Nanobody edits at the surface of a putative transcriptional regulator

A tyrosine, the only one in the target sequence, sits in a helix at the binding site, among aliphatic and charged neighbours. The target is a predicted transcriptional regulator from the Terrabacteria group, possibly a single domain of it, and the binder is a nanobody. All structures and binding effects here are computed, and no binder has been made or tested.

Target: MKFNPAIPIYLQIMDSLEKDIVTGTLHRGERIDSVRALADKFGVNLNTMQRACSELERQGILVTQRGIGRFVTEDDAVISSLKKAMTRQIVEEFKNGMKSIGHSNSDIVKIISEALKE

Starting nanobody: QVQLQESGGGLVQAGGSLRLSCAASGNISSFYYLGWYRQAPGKERELVAGIINPRTTDYADSVKGRFTISRDNAKNTVYLQMNSLKPEDTAVYYCAVFRRSFGSSGWSYVYWGQGTQVTVSS

The predicted pose of the binder on its target:
């Protein structure tokens, strides 16, 4: 995975894992790899990976079962909230982009409606 | 484009307090991460505090218990309350907001303010 140097690495790891969870690449209730295995996969030091996983756990996205491992949450409300936040960001970026080249709200509706028919 | 403007910096004695403000021209509630960074002379820019949308805060170890990040979505403003200031906190403080990347790895955009100087005298 390539990292943007302007952004803390642990936040980029969190973003990658959150996308896997929202898309279902990592299923709800699925056991995730150990911190050491994930650190090797991402090419990061152990402390950085541990920080990313700990923060996802604080947010309720990952759940630790002591002596067993870390799991993707079973809580659909948590996963739905992540998806809603991502959707909102995509929509805002789309609207801003379209408005920056001069499209009105009514233009945007017409354009996206036609694009979705293709 | 989002424009960010920091204010509230200044000169303060060690042990004192300052409150930084970051006014945004756009809707801040839709960003994934809102943060304060700082850069001391001769050093790289470092994260100080962040709000991870929707409701989680994160702090650098060096500022935990002394600094508090908050936001007022109605005013499109992010705040950093800095208490028990130390000379080591002397830096230019920058507000930043981040959007997710959905077509490539990493984060899509980083918008930075122009910075506000904080100087803590001993």
């Amino acid at each position: 995975m390539k990292f943007n140097p302007a952004i803390p690495i642990y936040l980029q790891i969190m973003d990658s894992l959150e996308k896997d969870i929202v898309t279902g690449t990592l299923h709800r209730g699925e056991r995730i790899d150990s911190v050491r295995a994930l650190a090797d996969k991402f090419g990061v030091n152990l402390n950085t990976m541990q920080r990313a996983c700990s923060e996802l756990e604080r947010q309720g996205i990952l759940v630790t079962q002591r002596g067993i491992g870390r799991f993707v949450t079973e809580d659909d409300a948590v996963i739905s909230s992540l998806k809603k936040a991502m959707t909102r960001q995509i929509v805002e970026e789309f609207k801003n982009g379209m408005k920056s080249i001069g499209h009105s709200n009514s233009d945007i509706v017409k354009i996206i409606s036609e694009a979705l028919k293709e | 484009q989002v424009q960010l403007q920091e204010s509230g910096g200044g000169l303060v004695q060690a042990g004192g307090s300052l409150r930084l403000s970051c006014a945004a021209s756009g809707n801040i509630s839709s960003f994934y991460y809102l943060g304060w960074y700082r850069q001391a002379p001769g050093k790289e820019r470092e994260l100080v505090a962040g709000i991870i949308n929707p409701r989680t805060t994160d702090y650098a170890d060096s500022v935990k218990g002394r600094f508090t990040i908050s936001r007022d979505n109605a005013k499109n403003t992010v705040y950093l309350q800095m208490n028990s200031l130390k000379p080591e906190d002397t830096a230019v403080y920058y507000c930043a907001v981040f959007r997710r990347s959905f077509g490539s790895s990493g984060w899509s955009y980083v918008y930075w303010g122009q910075g506000t100087q904080v100087t803590v005298s001993s």

Numbering is sequential along each chain, without an antibody scheme. At the start, the binder's CDR2 loop meets target Tyr10, Leu11, Arg51 and Glu55, while CDR3 stretches from target Ile7 to the helical surface around Gln89 and Glu93. Each step edits the incumbent, the best design so far. Edited residues always belong to the binder, and the partners they contact to the target.

Step 1. With Ser29Gln, Tyr32Gln, Arg100Tyr and Trp107Tyr, the binder is predicted to bind far worse. No reliable pose emerges. In the incumbent's CDR3, Arg100 forms salt bridges with target Asp15 and Glu18, and Trp107 covers Ile7, Leu11 and Gln12. Tyrosine lacks the charge of one and the breadth of the other, and either loss could matter.

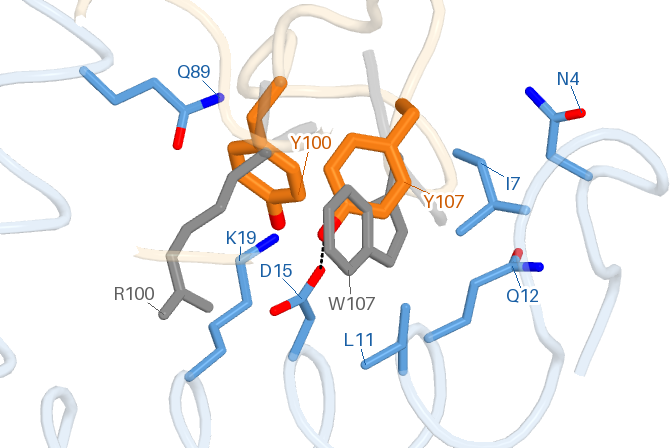
Arg100Tyr and Trp107Tyr near target Ile7, Leu11 and Asp15, with old side chains gray, new ones orange and target residues blue. The close-ups each come from a single predicted structure, whose polar contacts are dashed; the text goes by what most predictions agree on, which may be fewer bonds.

Step 2. For the binder carrying Asp58Thr, Arg100Lys and Ser105Glu, the modelled association is strongly disfavored relative to the incumbent. Its placement is uncertain. Asp58 in CDR2 hydrogen-bonds to target Tyr10 and pairs with Arg51, a pairing that neutral threonine cannot reproduce. Lysine keeps the charge at 100, though with less scope for hydrogen bonding.

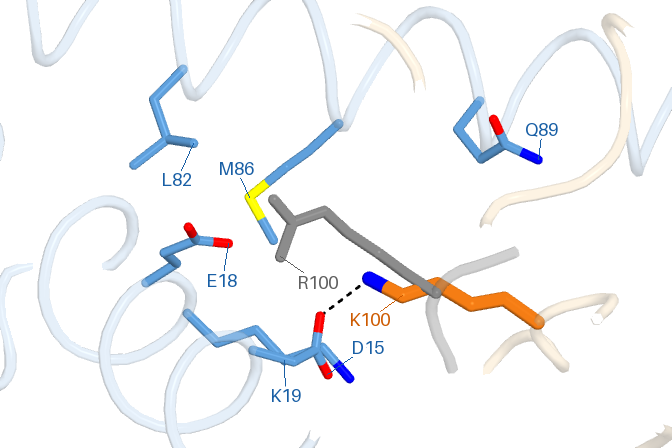
Arg100Lys with target Asp15, Glu18 and Gln89.

Step 3. Carrying Tyr32Phe, Ile52Asn, Thr56Ser and Phe98Tyr, the binder forms a weaker predicted interaction than the incumbent. The new contacts cannot be read with confidence. In CDR2, Ile52 lies against target Leu11 and Glu55, and Thr56 against Glu55, so their more polar replacements may offer too little packing surface.

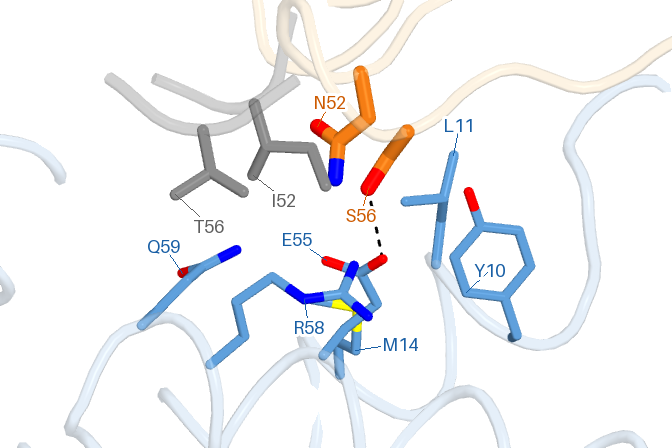
Ile52Asn and Thr56Ser with target Leu11 and Glu55.

Step 4. As for Tyr33Asn, Pro54Arg, Arg99Asn and Ser101Gly, the binder is expected to bind worse. It finds no well-defined position. The edits remove the CDR1 ring that rests on target Leu11 and the CDR3 charge that pairs with Glu93, both plausible costs.

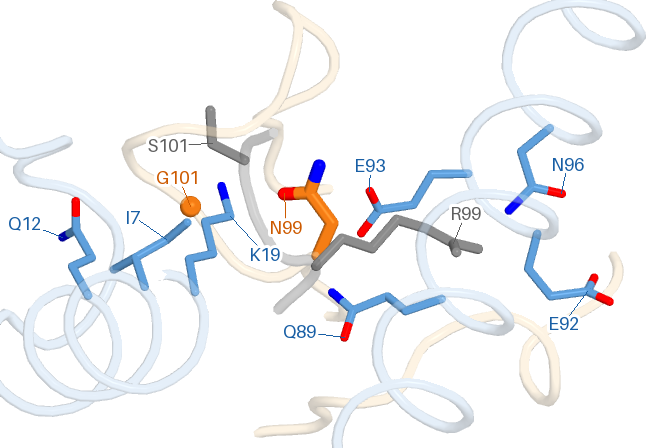
Arg99Asn and Ser101Gly with target Lys19, Gln89 and Glu93.

Step 5. With Ser29Gln, Arg100Thr and Gly106Leu, predicted association is heavily disfavored. The pose is again unresolved. Threonine is too short and uncharged to replace Arg100 at target Asp15 and Glu18, and leucine adds bulk where Gly106 only grazes Asp15 and Lys19.

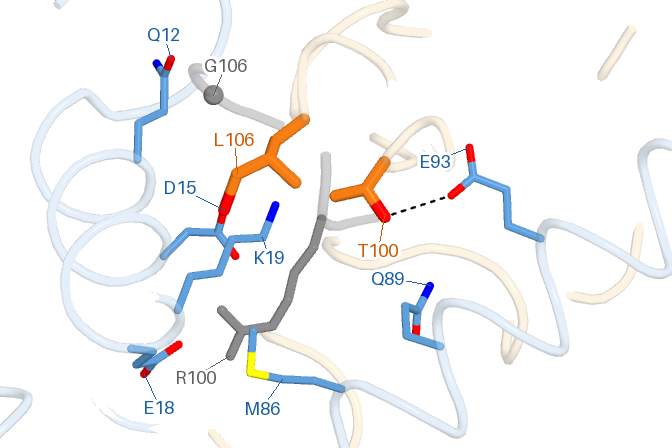
Arg100Thr and Gly106Leu with target Asp15, Glu18 and Lys19.

Step 6. Carrying Ser29Leu, Tyr32Ile, Asp58Val and Arg99Trp, the binder makes a much weaker computed interaction. No trustworthy complex is available. Hydrophobic side chains replace the partners of target Arg51 and Glu93, which probably suits those charged residues poorly. The starting design remains the incumbent.

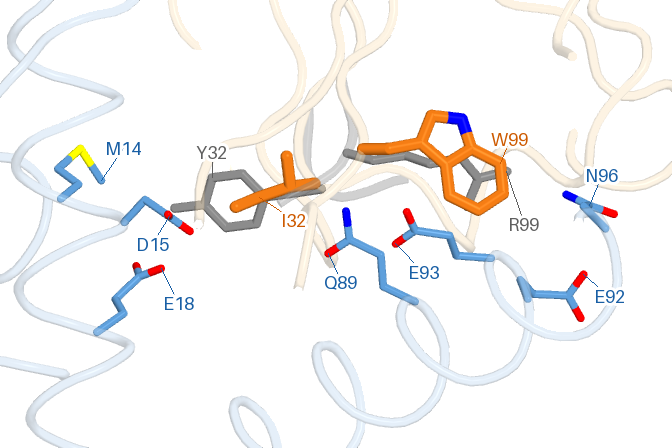
Arg99Trp and Tyr32Ile with target Glu18, Gln89 and Glu93.

Step 7. As for Tyr32Arg, Tyr33Phe, Ile52Phe and Asn53Arg, the binder is predicted to bind far better. The pose shifts. Where Tyr32 only skimmed the surface, Arg32 in CDR1 forms salt bridges with target Asp15 and Glu18. Phe33 extends its packing from Leu11 to Ile7 and Pro8, and Phe52 covers Leu11, Met14 and Asp15. Arg53 has no lasting partner, while unedited binder Thr56 gains target Leu11 and Gln59. Matched charges and wider nonpolar contact plausibly share the credit, and all four edits are carried forward.

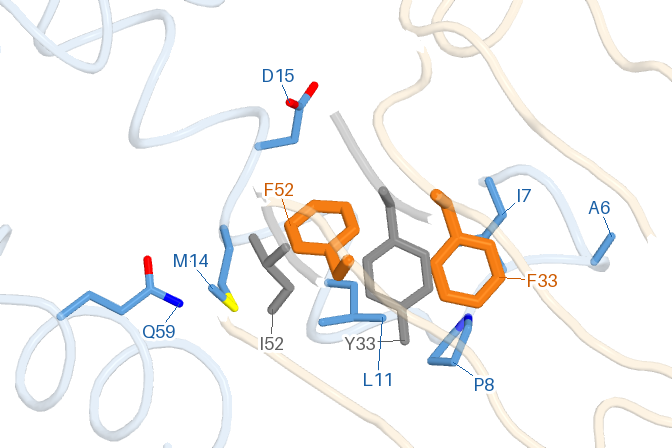
Ile52Phe and Tyr33Phe with target Ile7, Pro8, Leu11 and Met14.

Step 8. For the binder carrying Arg32Tyr, Arg53Asn, Arg55Gly and Gly103Leu, predicted association falls far below the incumbent's. Tyr32 manages a hydrogen bond to target Glu18 but no salt bridge, and Gly55 loses the backbone hydrogen bond to Arg58. The rings at 33 and 52 remain, so they are apparently insufficient in this setting.

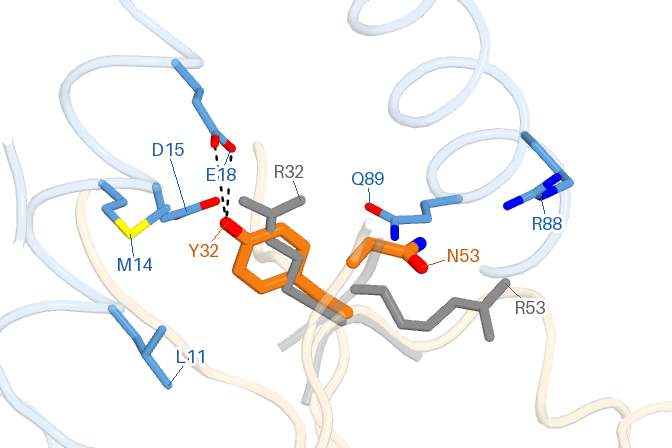
Arg32Tyr and Arg53Asn with target Asp15, Glu18 and Gln89.

Step 9. Carrying Thr57Ile, Phe98Leu and Ser101Asp, the binder forms a far weaker modelled interaction. Leu98 in CDR3 keeps target Ile7 but loses Ala6, and Asp101 gives up the backbone hydrogen bond to Lys19. Binder Phe33 and Phe52 also slip off target Pro8 and Met14, suggesting a looser fit across the nonpolar patch.

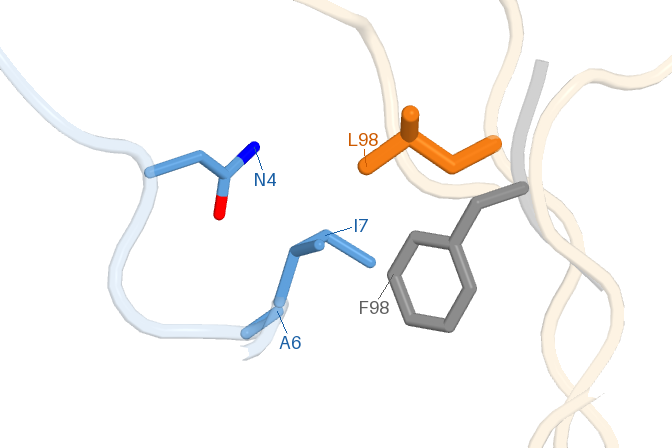
Phe98Leu with target Asn4, Ala6 and Ile7.

Step 10. With Phe102Leu, Ser108Asp and Val110Ser, all in CDR3, the binder is expected to bind better. Phe102 lay on target Met86, Gln89 and Ile90, whereas Leu102 packs against Ile90 and Glu93 and hydrogen-bonds to Glu93 through the backbone. Binder Trp107 trades its hydrogen bond to target Gln12 for a backbone one to Asn4. The loop may settle better around leucine, although Asp108 and Ser110, which make no steady contact, could act indirectly. All three edits enter the incumbent.

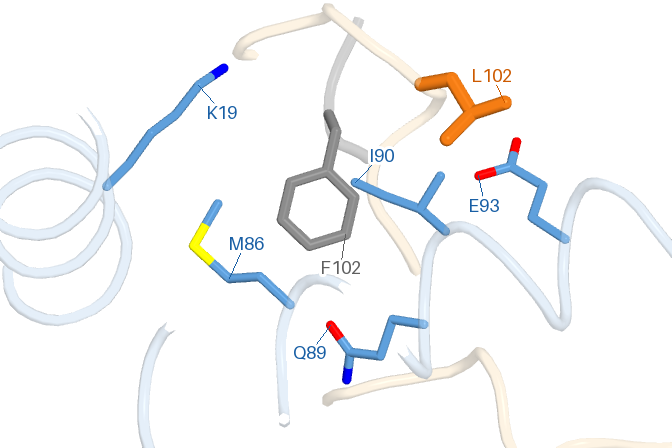
Phe102Leu with target Met86, Ile90 and Glu93.

Step 11. For the binder carrying Phe33Trp, Phe98Lys, Arg100Phe and Ser101Ile, the computed association is less favorable. The pose moves. Trp33 keeps the same partners, but Lys98 only brushes target Asn4 and Ile7. Phe100 leaves Asp15 for Gln89, Ile90 and Glu93, while Ile101 meets Gln12 and Asp15. The new packing seems not to repay the lost salt bridge and the departure of binder Leu102 from its site.

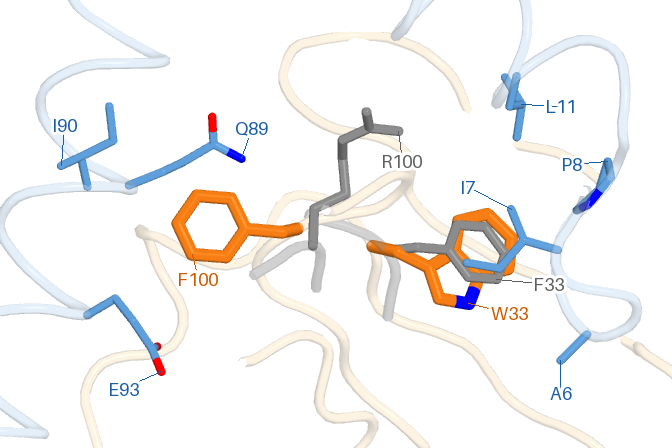
Phe33Trp and Arg100Phe with target Ile7, Leu11, Ile90 and Glu93.

Step 12. Carrying Asn27Gln, Arg32Lys, Thr56Ile and Arg100Leu, the binder makes a far weaker predicted interaction. Gln27 drops the hydrogen bond to target Glu92, Lys32 reaches Asp15 but not Glu18, and Leu100 has no steady partner. Ile56 lacks the hydroxyl of threonine and loses the hydrogen bonds to Glu55 and Gln59. The cost is probably spread over these polar contacts.

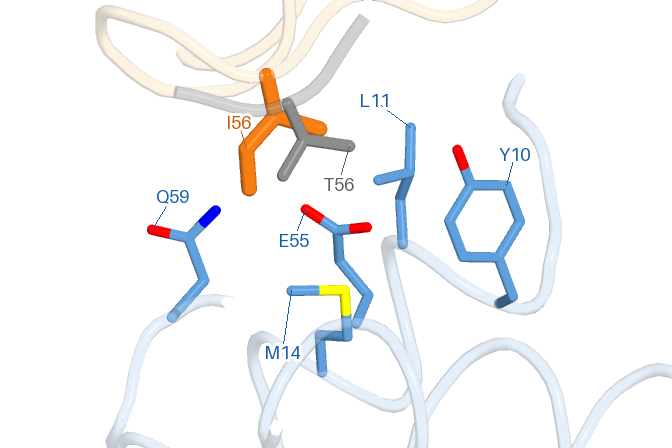
Thr56Ile with target Leu11, Glu55 and Gln59.

Step 13. As for Ser30Lys, Phe33Val, Phe98Ile and Arg99Trp, the binder ends up with far worse predicted binding. Its pose cannot be assigned reliably. The edits strip away the rings that cover target Ala6, Ile7, Pro8 and Leu11, along with the charge facing Glu93, and any of these losses could contribute.

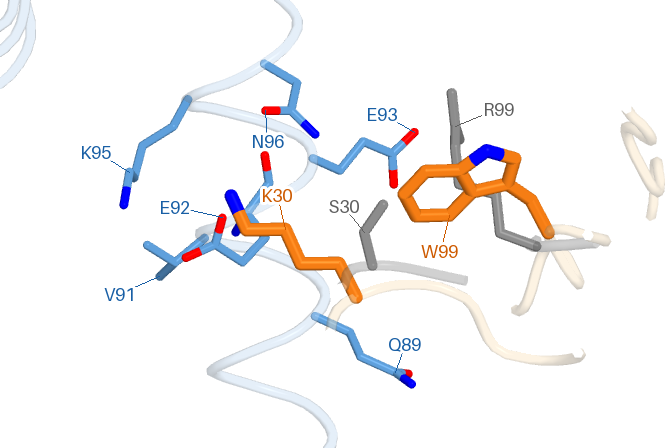
Ser30Lys and Arg99Trp near target Glu92 and Glu93, with the variant laid onto the earlier design's pose.

Step 14. For the binder carrying Phe52Tyr, Phe98Glu and Leu102Asn, modelled association is strongly disfavored. Tyr52 adds hydrogen bonds to target Asp15 and Glu18, and binder Arg53 pairs with those acids, but binder Arg32 loses Glu18. Glu98 puts a charge against nonpolar Ile7, and Asn102 leaves Ile90 and Glu93. The added polar contacts apparently fail to offset these changes.

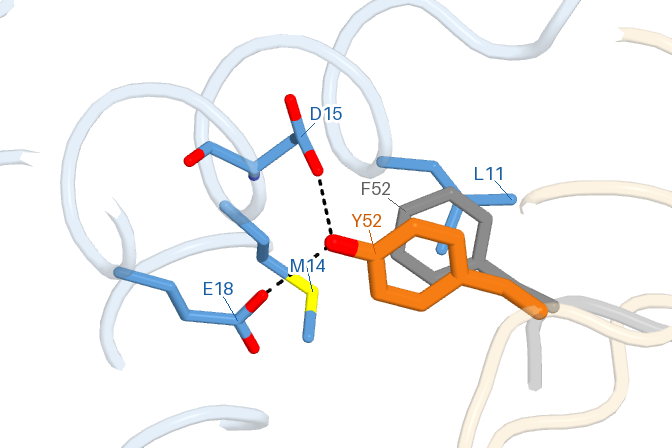
Phe52Tyr with target Leu11, Met14, Asp15 and Glu18.

Step 15. Carrying Ser30Ala, Phe52Ser, Arg55Asn and Ser104Arg, the binder forms a much weaker computed interaction. Ala30 in CDR1 no longer touches target Glu92 and Glu93. Ser52 still meets Leu11, but Asn55 loses Arg58, and binder Thr56 releases target Leu11 and Gln59, which suggests that CDR2 sits less snugly.

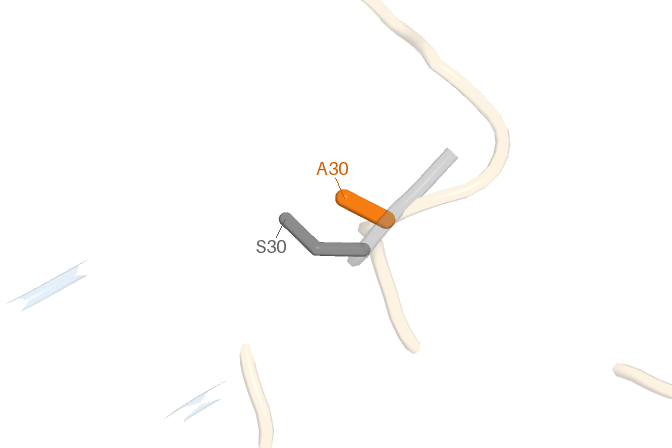
Ser30Ala, with the old binder laid onto the new pose and no target residue close enough to draw.

Step 16. With Asn27Thr, Arg32His and Phe52Trp, the binder is predicted to bind far worse. Thr27 scarcely reaches target Glu92, and His32, shorter and mostly neutral, rests on Gln89 instead of pairing with Asp15 and Glu18. Trp52 spreads over Ile7, Leu11 and Asp15, yet its extra surface does not appear to compensate.

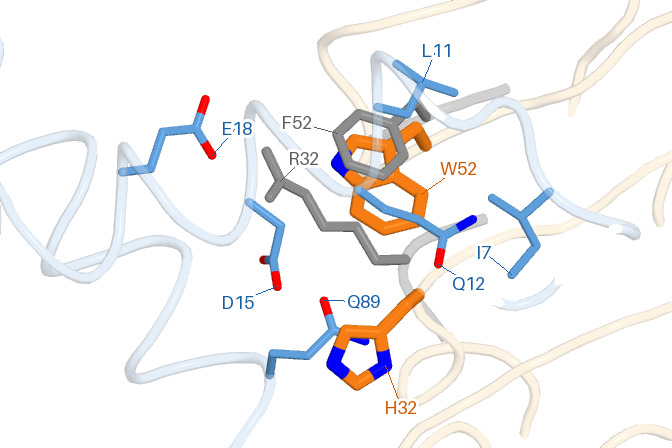
Phe52Trp and Arg32His with target Leu11, Asp15, Glu18 and Gln89.

Step 17. For the binder carrying Arg32Tyr, Phe33Tyr, Phe52Thr and Arg55Gly, predicted association is much less favorable. The binder shifts position. Tyr33 and Thr52 retain their predecessors' partners, but Tyr32 abandons target Asp15 and Glu18, and Gly55 loses Arg58. Binder Arg100 picks up target Glu18, seemingly an inadequate substitute for the arginine in CDR1.

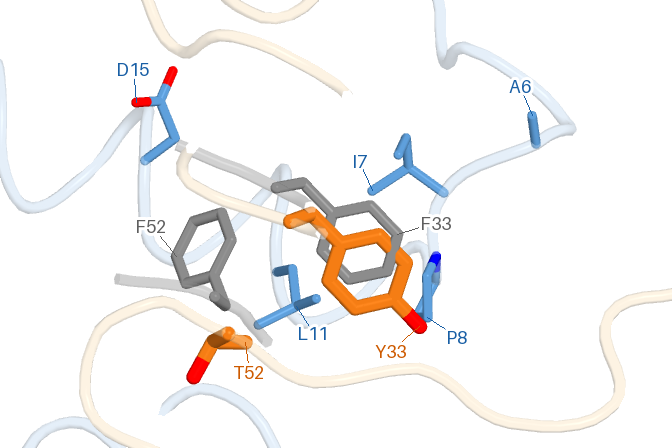
Phe33Tyr and Phe52Thr with target Ile7, Pro8 and Leu11.

Step 18. Carrying Asn27Asp, Arg32Lys, Ser101Leu and Leu102Trp, the binder makes a weaker modelled interaction. Asp27 loses target Glu92, perhaps through repulsion, and Lys32 again pairs with Asp15 alone. Leu101 packs against Glu93 and Trp102 spans Lys19, Thr23, Met86 and Ile90, but binder Arg99 loses its salt bridge to target Glu93.

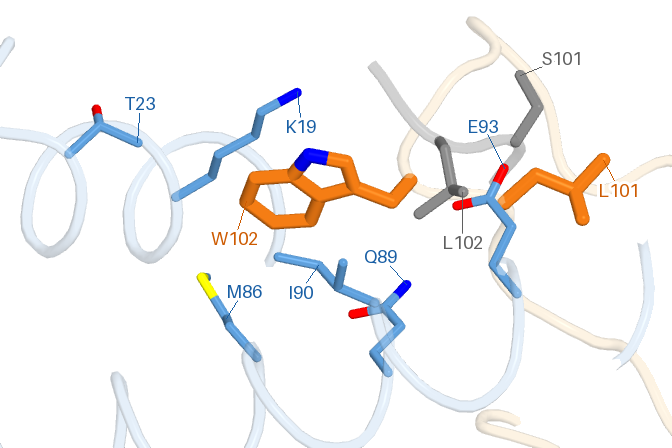
Leu102Trp and Ser101Leu with target Lys19, Met86, Ile90 and Glu93.

Step 19. As for Ser30Arg, Phe33Tyr, Asp58Glu and Leu102Glu, the binder is expected to bind far worse. Glu58 preserves the contacts with target Tyr10 and Arg51, and Arg30 packs against Glu92, Glu93 and Asn96 without forming a salt bridge. Tyr33 gains hydrogen bonds to Asp15 and the Leu11 backbone but loses Pro8, while Glu102 leaves Ile90 and Glu93 for Lys19. Lost packing, including that of binder Thr56 on target Leu11, may explain the decline.

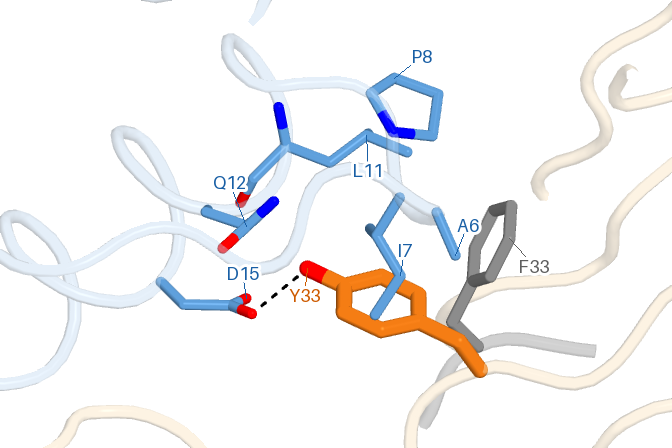
Phe33Tyr with target Pro8, Leu11 and Asp15.

The best design overall is that of step 10, which carries Tyr32Arg, Tyr33Phe, Ile52Phe, Asn53Arg, Phe102Leu, Ser108Asp and Val110Ser. It is predicted to bind far better than the start, through a confidently modelled interface.

Final nanobody: QVQLQESGGGLVQAGGSLRLSCAASGNISSFRFLGWYRQAPGKERELVAGIFRPRTTDYADSVKGRFTISRDNAKNTVYLQMNSLKPEDTAVYYCAVFRRSLGSSGWDYSYWGQGTQVTVSS

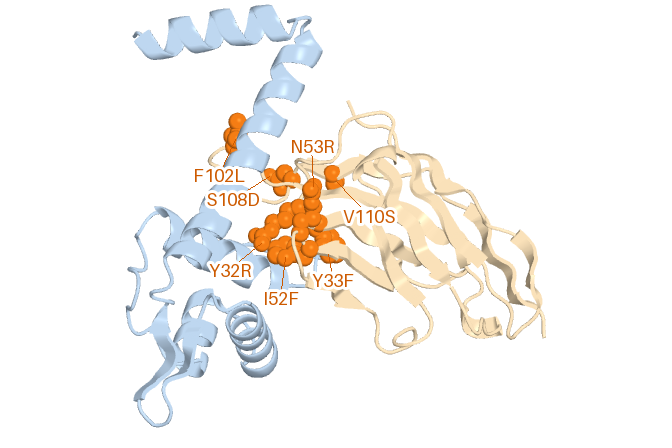
The whole final complex, with the target pale blue, the binder pale orange and side chains that differ from the start as orange spheres.

Since edits always come in groups, these preferences are inferences. The predictions favor aromatic cover for target Ala6, Ile7, Pro8 and Leu11, supplied by binder Phe33, Phe52, Phe98 and Trp107. They favor arginine at binder position 32 for target Asp15 and Glu18, at 100 for Asp15, and at 99 for Glu93. Target Tyr10 and Arg51 suit an acid at binder position 58, Glu55 and Gln59 a hydroxyl at 56, and Ile90 a medium-sized nonpolar side chain at 102. Small polar residues at binder positions 27, 29 and 30 complete the edge at target Glu92. The predictions argue against shortening or neutralizing those arginines, placing charge at binder positions 98 or 102, and trading established packing or salt bridges for extra bulk or hydrogen bonds elsewhere.